# Swaps in an antibody Fv against a Kribbella recombinase protein

The target is a resolvase/invertase-type recombinase catalytic domain-containing protein from Kribbella.

Target sequence: MTDYTRPLLLGYARRDLYLSDQHVARLKAELTKFAAVEGFAMGSTYVEHRESAPAAFNAMVDSIHRYELTAVVIPDWRHLALIGDPERIKQEFERVTGARFMLYDPGP

Starting Fv: VH: EVQLVESGGGLIQPGGSLRLSCAASGLTDDFYTDSWVRQAPGKGLEWVSVIWFFGFTRYADSVKGRFTISRDNSKNTLYLQMNSLRAEDTAVYYCARTYDFEESWGQGTLVTVSS VL: DIQMTQSPSSLSASVGDRVTITCQASQDVRKFLNWYQQKPGKAPKLLIYDASNLQTGVPSRFSGSGSGTDFTFTISSLQPEDIATYYCQQDFGNRYTFGQGTRLEIK

This is the structural model for those sequences.
Amino acid sequence: MTDYTRPLLLGYARRDLYLSDQHVARLKAELTKFAAVEGFAMGSTYVEHRESAPAAFNAMVDSIHRYELTAVVIPDWRHLALIGDPERIKQEFERVTGARFMLYDPGP
Amino acid sequence: EVQLVESGGGLIQPGGSLRLSCAASGLTDDFYTDSWVRQAPGKGLEWVSVIWFFGFTRYADSVKGRFTISRDNSKNTLYLQMNSLRAEDTAVYYCARTYDFEESWGQGTLVTVSS
Amino acid sequence: DIQMTQSPSSLSASVGDRVTITCQASQDVRKFLNWYQQKPGKAPKLLIYDASNLQTGVPSRFSGSGSGTDFTFTISSLQPEDIATYYCQQDFGNRYTFGQGTRLEIK
Repeated sequence: MTDYTRPLLLGYARRDLYLSDQHVARLKAELTKFAAVEGFAMGSTYVEHRESAPAAFNAMVDSIHRYELTAVVIPDWRHLALIGDPERIKQEFERVTGARFMLYDPGP
Repeated sequence: EVQLVESGGGLIQPGGSLRLSCAASGLTDDFYTDSWVRQAPGKGLEWVSVIWFFGFTRYADSVKGRFTISRDNSKNTLYLQMNSLRAEDTAVYYCARTYDFEESWGQGTLVTVSS
Repeated sequence: DIQMTQSPSSLSASVGDRVTITCQASQDVRKFLNWYQQKPGKAPKLLIYDASNLQTGVPSRFSGSGSGTDFTFTISSLQPEDIATYYCQQDFGNRYTFGQGTRLEIK
């Protein structure tokens, strides 16, 4: 049951940083907890595969535009590195969508 | 360094169609954004269209529905398909590529729409 | 569309003068505002991106500042080769827009 009183948060992650689909499932559960703490309802998590990159990122951007979303959670900046330089991607993502990245694990 | 060369401009009647090409040379990573910008004779710059490196496209209202930006990565070539051309589409058309915090422009190609 | 209004539309100054051009957006464009130089018969050249970042190879006498809706472009000491038309351009969101241009001449 979708919580229509909270904005929707999407997720994005690289498959190749995890050992198995089970590890990715645990990540998705953790991102759902993160969304709740941050005041969001959790939507889809887009998982990028090296051989088809950047197809998942493109699908995510399409969903942002379709639903006029404001944020995407990623585990950390390494997850953007499969498709290019994370700082450039962060800037271009904001430019094109008006949305921002949130970090699940922001580091130091 | 990226170099861009436009081609395909010329004289066309109102209602006609024309396809512009922009051949890119030089190495970049896959993270670049391509755009078309036009300039009517004696006038300022007008953005026409952009294709983001992820494949999403945007168009100026004046051309939406009539123009289509596309890219053939195997040929490193940007295209602008222009349909239902009007006299107000007369301009020099530039292609531009933004990559690695740099931007390269072509020399421009003239499109004239006249009866 | 987001309208970009440049001031002044034309400007005449002496070599060595400080030149300031302003650009006002009709809506918040955050810091996604660029400045271009165009000389007659040439393609535009990017000077400053994202409000304040100087493009590689552009002389340090050029600078930019601002965010949101109000932006400023400055040439600290005008040189003869700076004769051109200058444009601001916003590239935020769905549609990009250029200002109407500022023609800069040397007295």

All structures and changes in binding here are predictions, not measurements. Numbering is sequential along each chain, with H: and L: marking the binder's heavy and light chains and target residues left unprefixed.

## Design 1: L:F92I

L:F92, in CDR-L3, packs against R95 and G98. The interaction between the target and the L:F92I variant is predicted to suffer badly. No reliable pose emerges, so the cause is uncertain, though branched isoleucine may be a poor substitute for a flat ring. The starting Fv remains the working design.

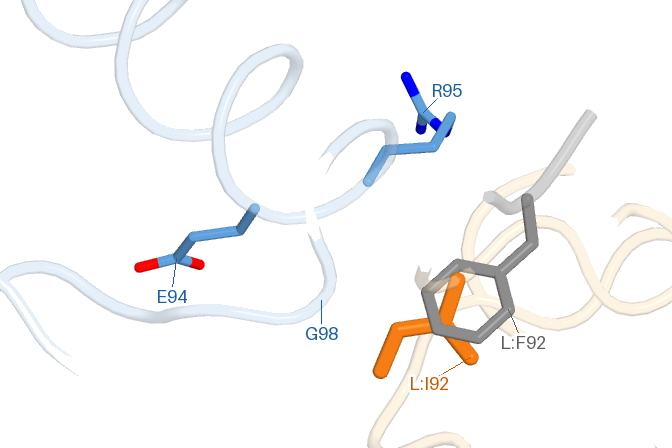
L:F92I beside E94, R95 and G98, with the old side chain gray, the new one orange and target residues blue. The close-ups each come from a single predicted structure, whose polar contacts are dashed; a bond that most other predictions lack is treated as absent in the text.

## Design 2: H:F56Y

H:F56, in CDR-H2, rests on the helical residues V61 and D62. For the H:F56Y variant, predicted affinity improves greatly. Tyrosine keeps that packing, reaches N58 and hydrogen-bonds to D62, while H:R58 gains a salt bridge to D62. A ring with a polar tip probably suits this mixed surface. The swap enters the working design.

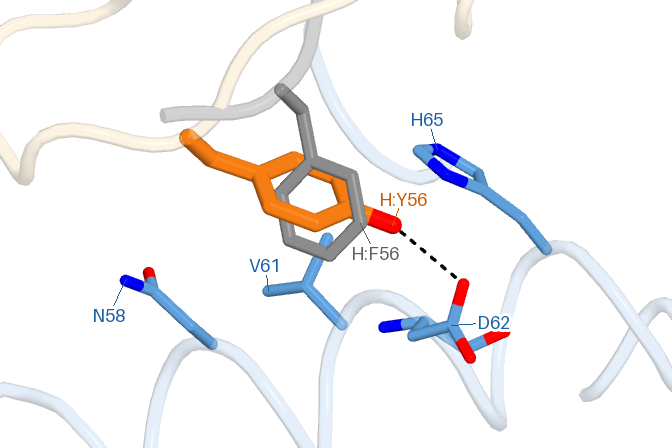
H:F56Y with N58, V61, D62 and H65.

## Design 3: L:D91I

L:D91, in CDR-L3, packs against R95 and forms a salt bridge with it. If the binder is given L:D91I, it will likely bind the target worse. Isoleucine keeps the packing but cannot pair with the charge, and the L:D50 bridge to R95 also goes, probably leaving the arginine poorly compensated. L:D91 stays.

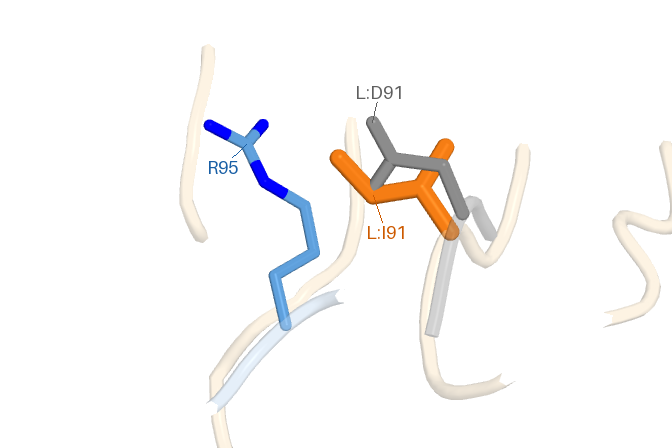
L:D91I next to R95.

## Design 4: H:R58M

H:R58, in CDR-H2, has a salt bridge to D62 and a hydrogen bond to H65. Carrying H:R58M, the binder is expected to attach more firmly. Methionine makes no lasting target contact, but H:W52 gains packing on E92 and R95, and H:F53 on R88. The benefit may be indirect, with the loop settling better without arginine. The working design takes the swap.

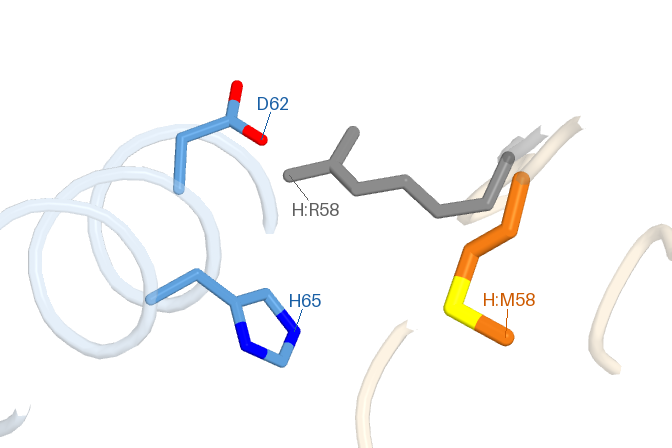
H:R58M near D62 and H65.

## Design 5: H:Y56F

H:Y56 now lies against N58, V61, D62 and H65 and hydrogen-bonds to D62. The modelled interaction suffers when H:Y56F reverses the earlier swap. Phenylalanine covers the same residues without the hydrogen bond, which points to the hydroxyl as tyrosine's advantage. Tyrosine is retained.

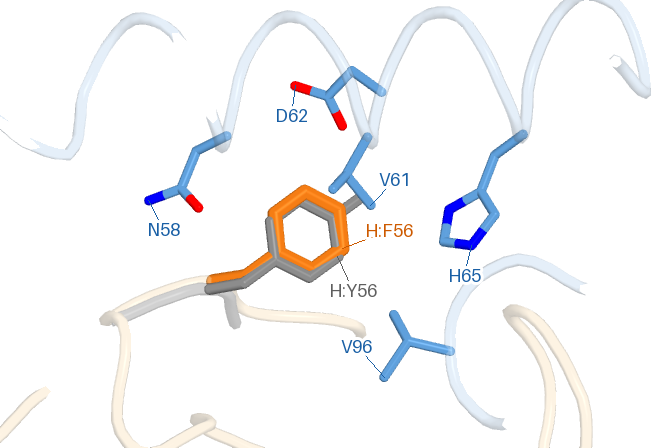
H:Y56F among N58, V61, D62, H65 and V96.

## Design 6: L:D50N

L:D50, in CDR-L2, forms a salt bridge with R95. For the L:D50N variant, computed affinity declines. Asparagine still hydrogen-bonds to R95 and has nearly the same shape, so the missing negative charge is the likely cause. The working design keeps aspartate.

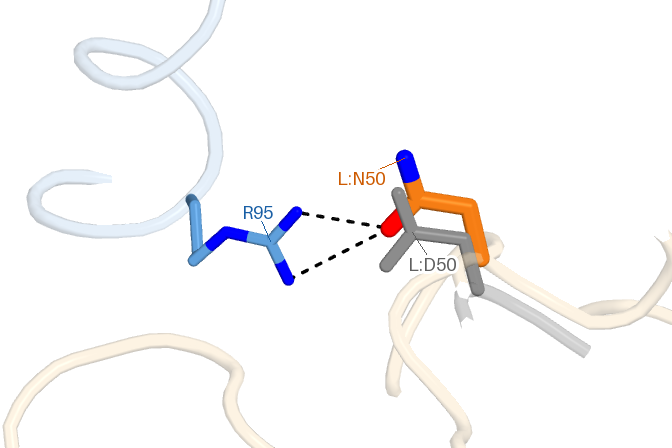
L:D50N facing R95.

## Design 7: H:F54L

H:F54, in CDR-H2, packs against F57 and V96. Given H:F54L, the binder will likely bind much worse. Leucine touches P54, F57 and I83 and makes a backbone hydrogen bond to N58, so the contacts alone do not explain the drop. A smaller side chain may seat the loop differently, since H:W52 loses R95 and H:F53 loses R88. The swap is dropped.

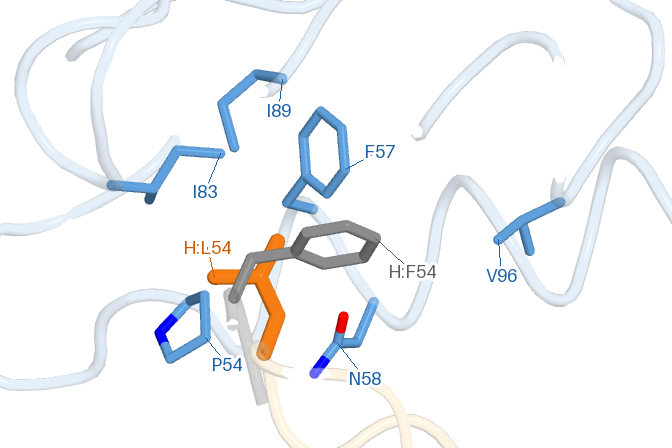
H:F54L with P54, F57, N58, I83, I89 and V96.

## Design 8: H:F101V

H:F101, in CDR-H3, only grazes Q91. Carrying H:F101V, the binder is predicted to attach about as firmly. Valine has no persistent target contact, suggesting that the ring adds little. The salt bridge from H:D29 to R88 and the packing of H:F31 on R88 also go, without evident cost. The working design is unchanged.

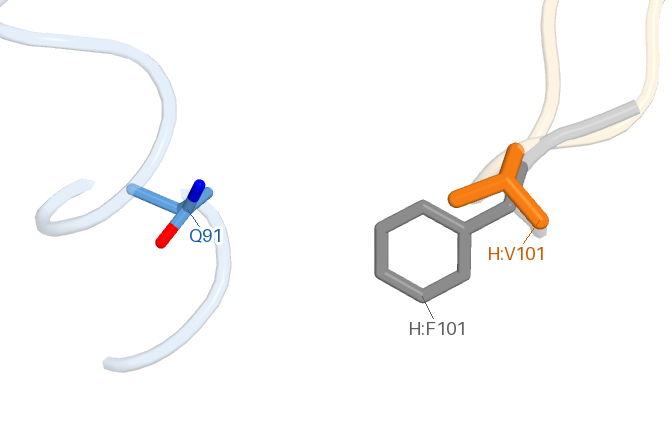
H:F101V near Q91.

## Design 9: L:F32K

L:F32, in CDR-L1, lies against E94 and R95. The predicted interaction suffers severely with L:F32K. The pose shifts, lysine hydrogen-bonds to the R95 backbone, and H:W52 comes away from E92 and R95. Losing the ring and placing a positive charge near arginine probably both hurt. L:F32 stays.

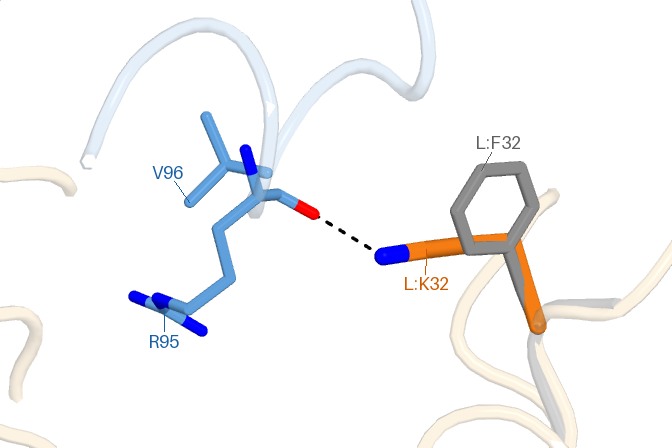
L:F32K with R95 and V96, the old binder laid onto the new pose.

## Design 10: H:F54W

H:F54 still sits on F57 and V96. For the H:F54W variant, predicted affinity improves. Tryptophan keeps both, adds I83 and hydrogen-bonds to N58. Together with the leucine result, this suggests that the hydrophobic patch favors a large aromatic side chain. The swap joins the working design.

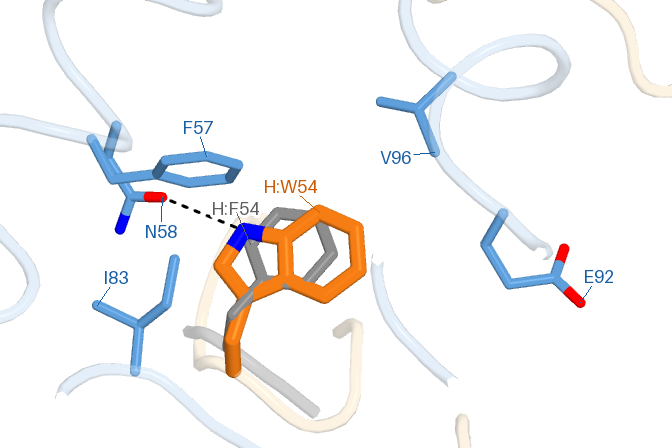
H:F54W amid F57, N58, I83, E92 and V96.

## Design 11: L:F32Y

L:F32 packs on E94 and R95 as before. If given L:F32Y, the binder will likely bind about the same. Tyrosine preserves the packing and adds a hydrogen bond to E94, while L:R30 loses packing on E94 and G98. These changes may cancel, with the ring itself being what matters. Phenylalanine is kept.

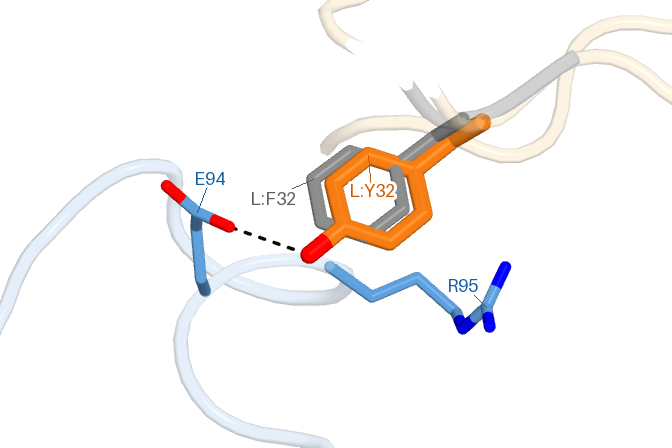
L:F32Y against E94 and R95.

## Design 12: H:Y56N

H:Y56 now spans N58, V61, D62, H65 and V96, with hydrogen bonds to D62 and H65. Carrying H:Y56N, the binder is expected to attach far less firmly. Asparagine still bonds to D62 but packs only on N58, and H:W52 loses E92 and R95. A hydrogen bond apparently cannot make up for the ring. H:Y56 stays.

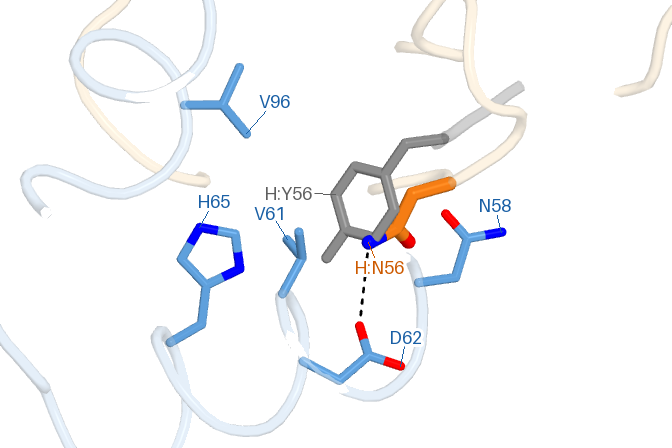
H:Y56N beside N58, V61, D62, H65 and V96.

## Design 13: L:G93L

L:G93, in CDR-L3, makes a backbone-to-backbone hydrogen bond with R95. The interaction with the L:G93L variant is predicted to suffer. The bond survives and leucine packs on H65 and T97, but L:N94 loses H65. The contacts give no clear cause, though the loop may need glycine's flexibility or small size. Glycine remains.

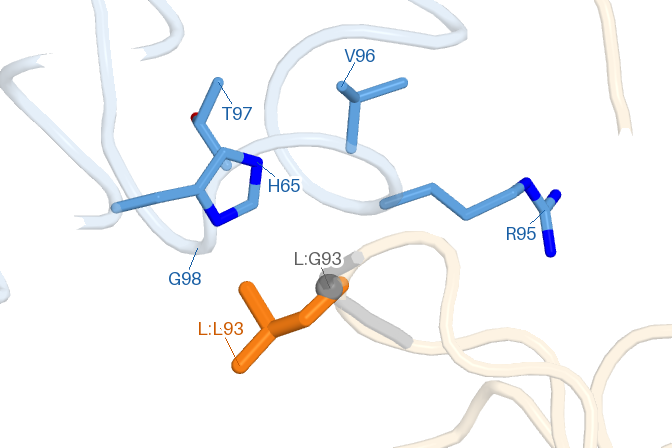
L:G93L with H65, R95, V96, T97 and G98.

## Design 14: H:Y56K

H:Y56 provides broad packing and hydrogen bonds to D62 and H65. For the H:Y56K variant, modelled affinity declines sharply. Lysine's only contact is a salt bridge to D62, and H:W52 again loses E92 and R95. Charge pairing seems a poor trade for the surface that tyrosine covers. The swap is not kept.

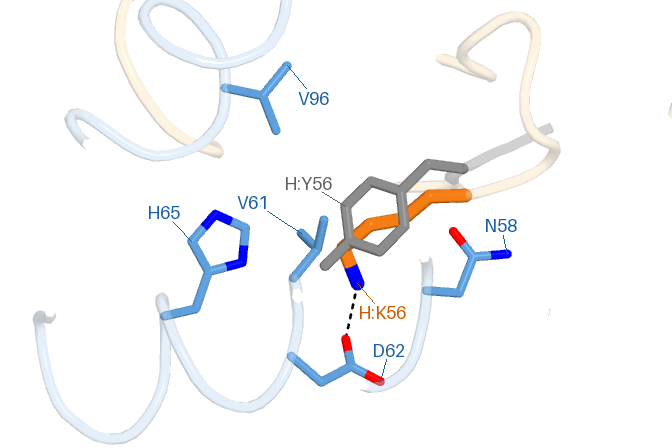
H:Y56K near N58, V61, D62, H65 and V96.

## Design 15: H:Y56H

H:Y56 again starts against N58, V61, D62, H65 and V96. Given H:Y56H, the binder will likely bind far worse. Histidine touches only V61 and makes no hydrogen bond to the target. Although aromatic and polar, it is probably too short to span the site. The working design keeps tyrosine.

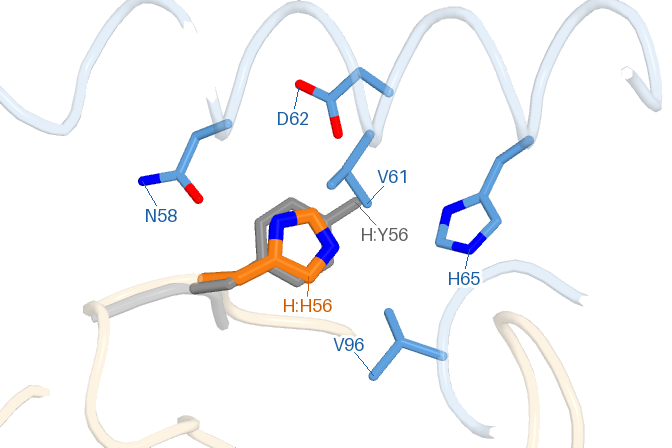
H:Y56H with N58, V61, D62, H65 and V96.

## Design 16: H:F53W

H:F53, in CDR-H2, packs on R88 and I89. Carrying H:F53W, the binder is predicted to attach with roughly equal firmness. Tryptophan keeps those contacts, adds E92 and hydrogen-bonds to the I83 backbone. However, H:W52 loses R95 and H:W54 loses V96, which may offset the gains. H:F53 stays.

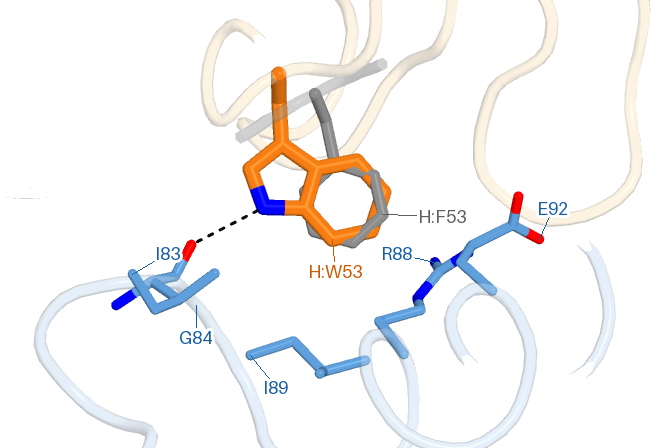
H:F53W among I83, G84, R88, I89 and E92.

## The final design

The best overall is design 10, which carries H:F56Y, H:R58M and H:F54W. It is predicted to bind far better than the starting Fv, and its interface is modelled with confidence.

Final Fv: VH: EVQLVESGGGLIQPGGSLRLSCAASGLTDDFYTDSWVRQAPGKGLEWVSVIWFWGYTMYADSVKGRFTISRDNSKNTLYLQMNSLRAEDTAVYYCARTYDFEESWGQGTLVTVSS VL: DIQMTQSPSSLSASVGDRVTITCQASQDVRKFLNWYQQKPGKAPKLLIYDASNLQTGVPSRFSGSGSGTDFTFTISSLQPEDIATYYCQQDFGNRYTFGQGTRLEIK

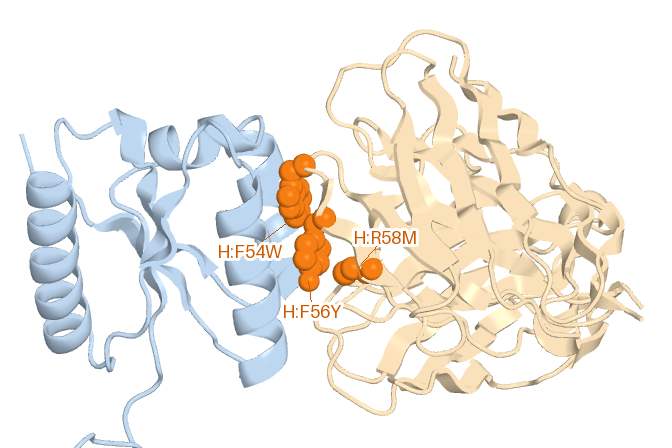
The whole final complex, with the target pale blue, the binder pale orange and the side chains that differ from the start as orange spheres.

## What this target wants

The predictions favor aromatic CDR-H2 side chains against a largely helical surface. Position H:56 does best as tyrosine, whose ring covers V61 and its neighbors while its hydroxyl can bond to D62 and H65. Position H:54 favors tryptophan against F57, I83 and V96. At H:53, phenylalanine and tryptophan serve about equally, and H:58 does better as methionine than as arginine, even without touching the target.

The light chain centers on R95. There the predictions favor aspartates at L:50 and L:91, an aromatic ring at L:32, phenylalanine at L:92 and glycine at L:93. H:D29, H:F31, H:W52 and L:R30 also contact the target, but they are never swapped, so their preferences are unknown.

The changes to avoid, on these predictions, are removing negative charge around R95, putting lysine at L:32 or leucine at L:93, and replacing the rings at H:54, H:56 or L:92 with smaller or non-aromatic side chains. A new hydrogen bond or salt bridge does not by itself improve predicted binding, particularly when it costs aromatic packing.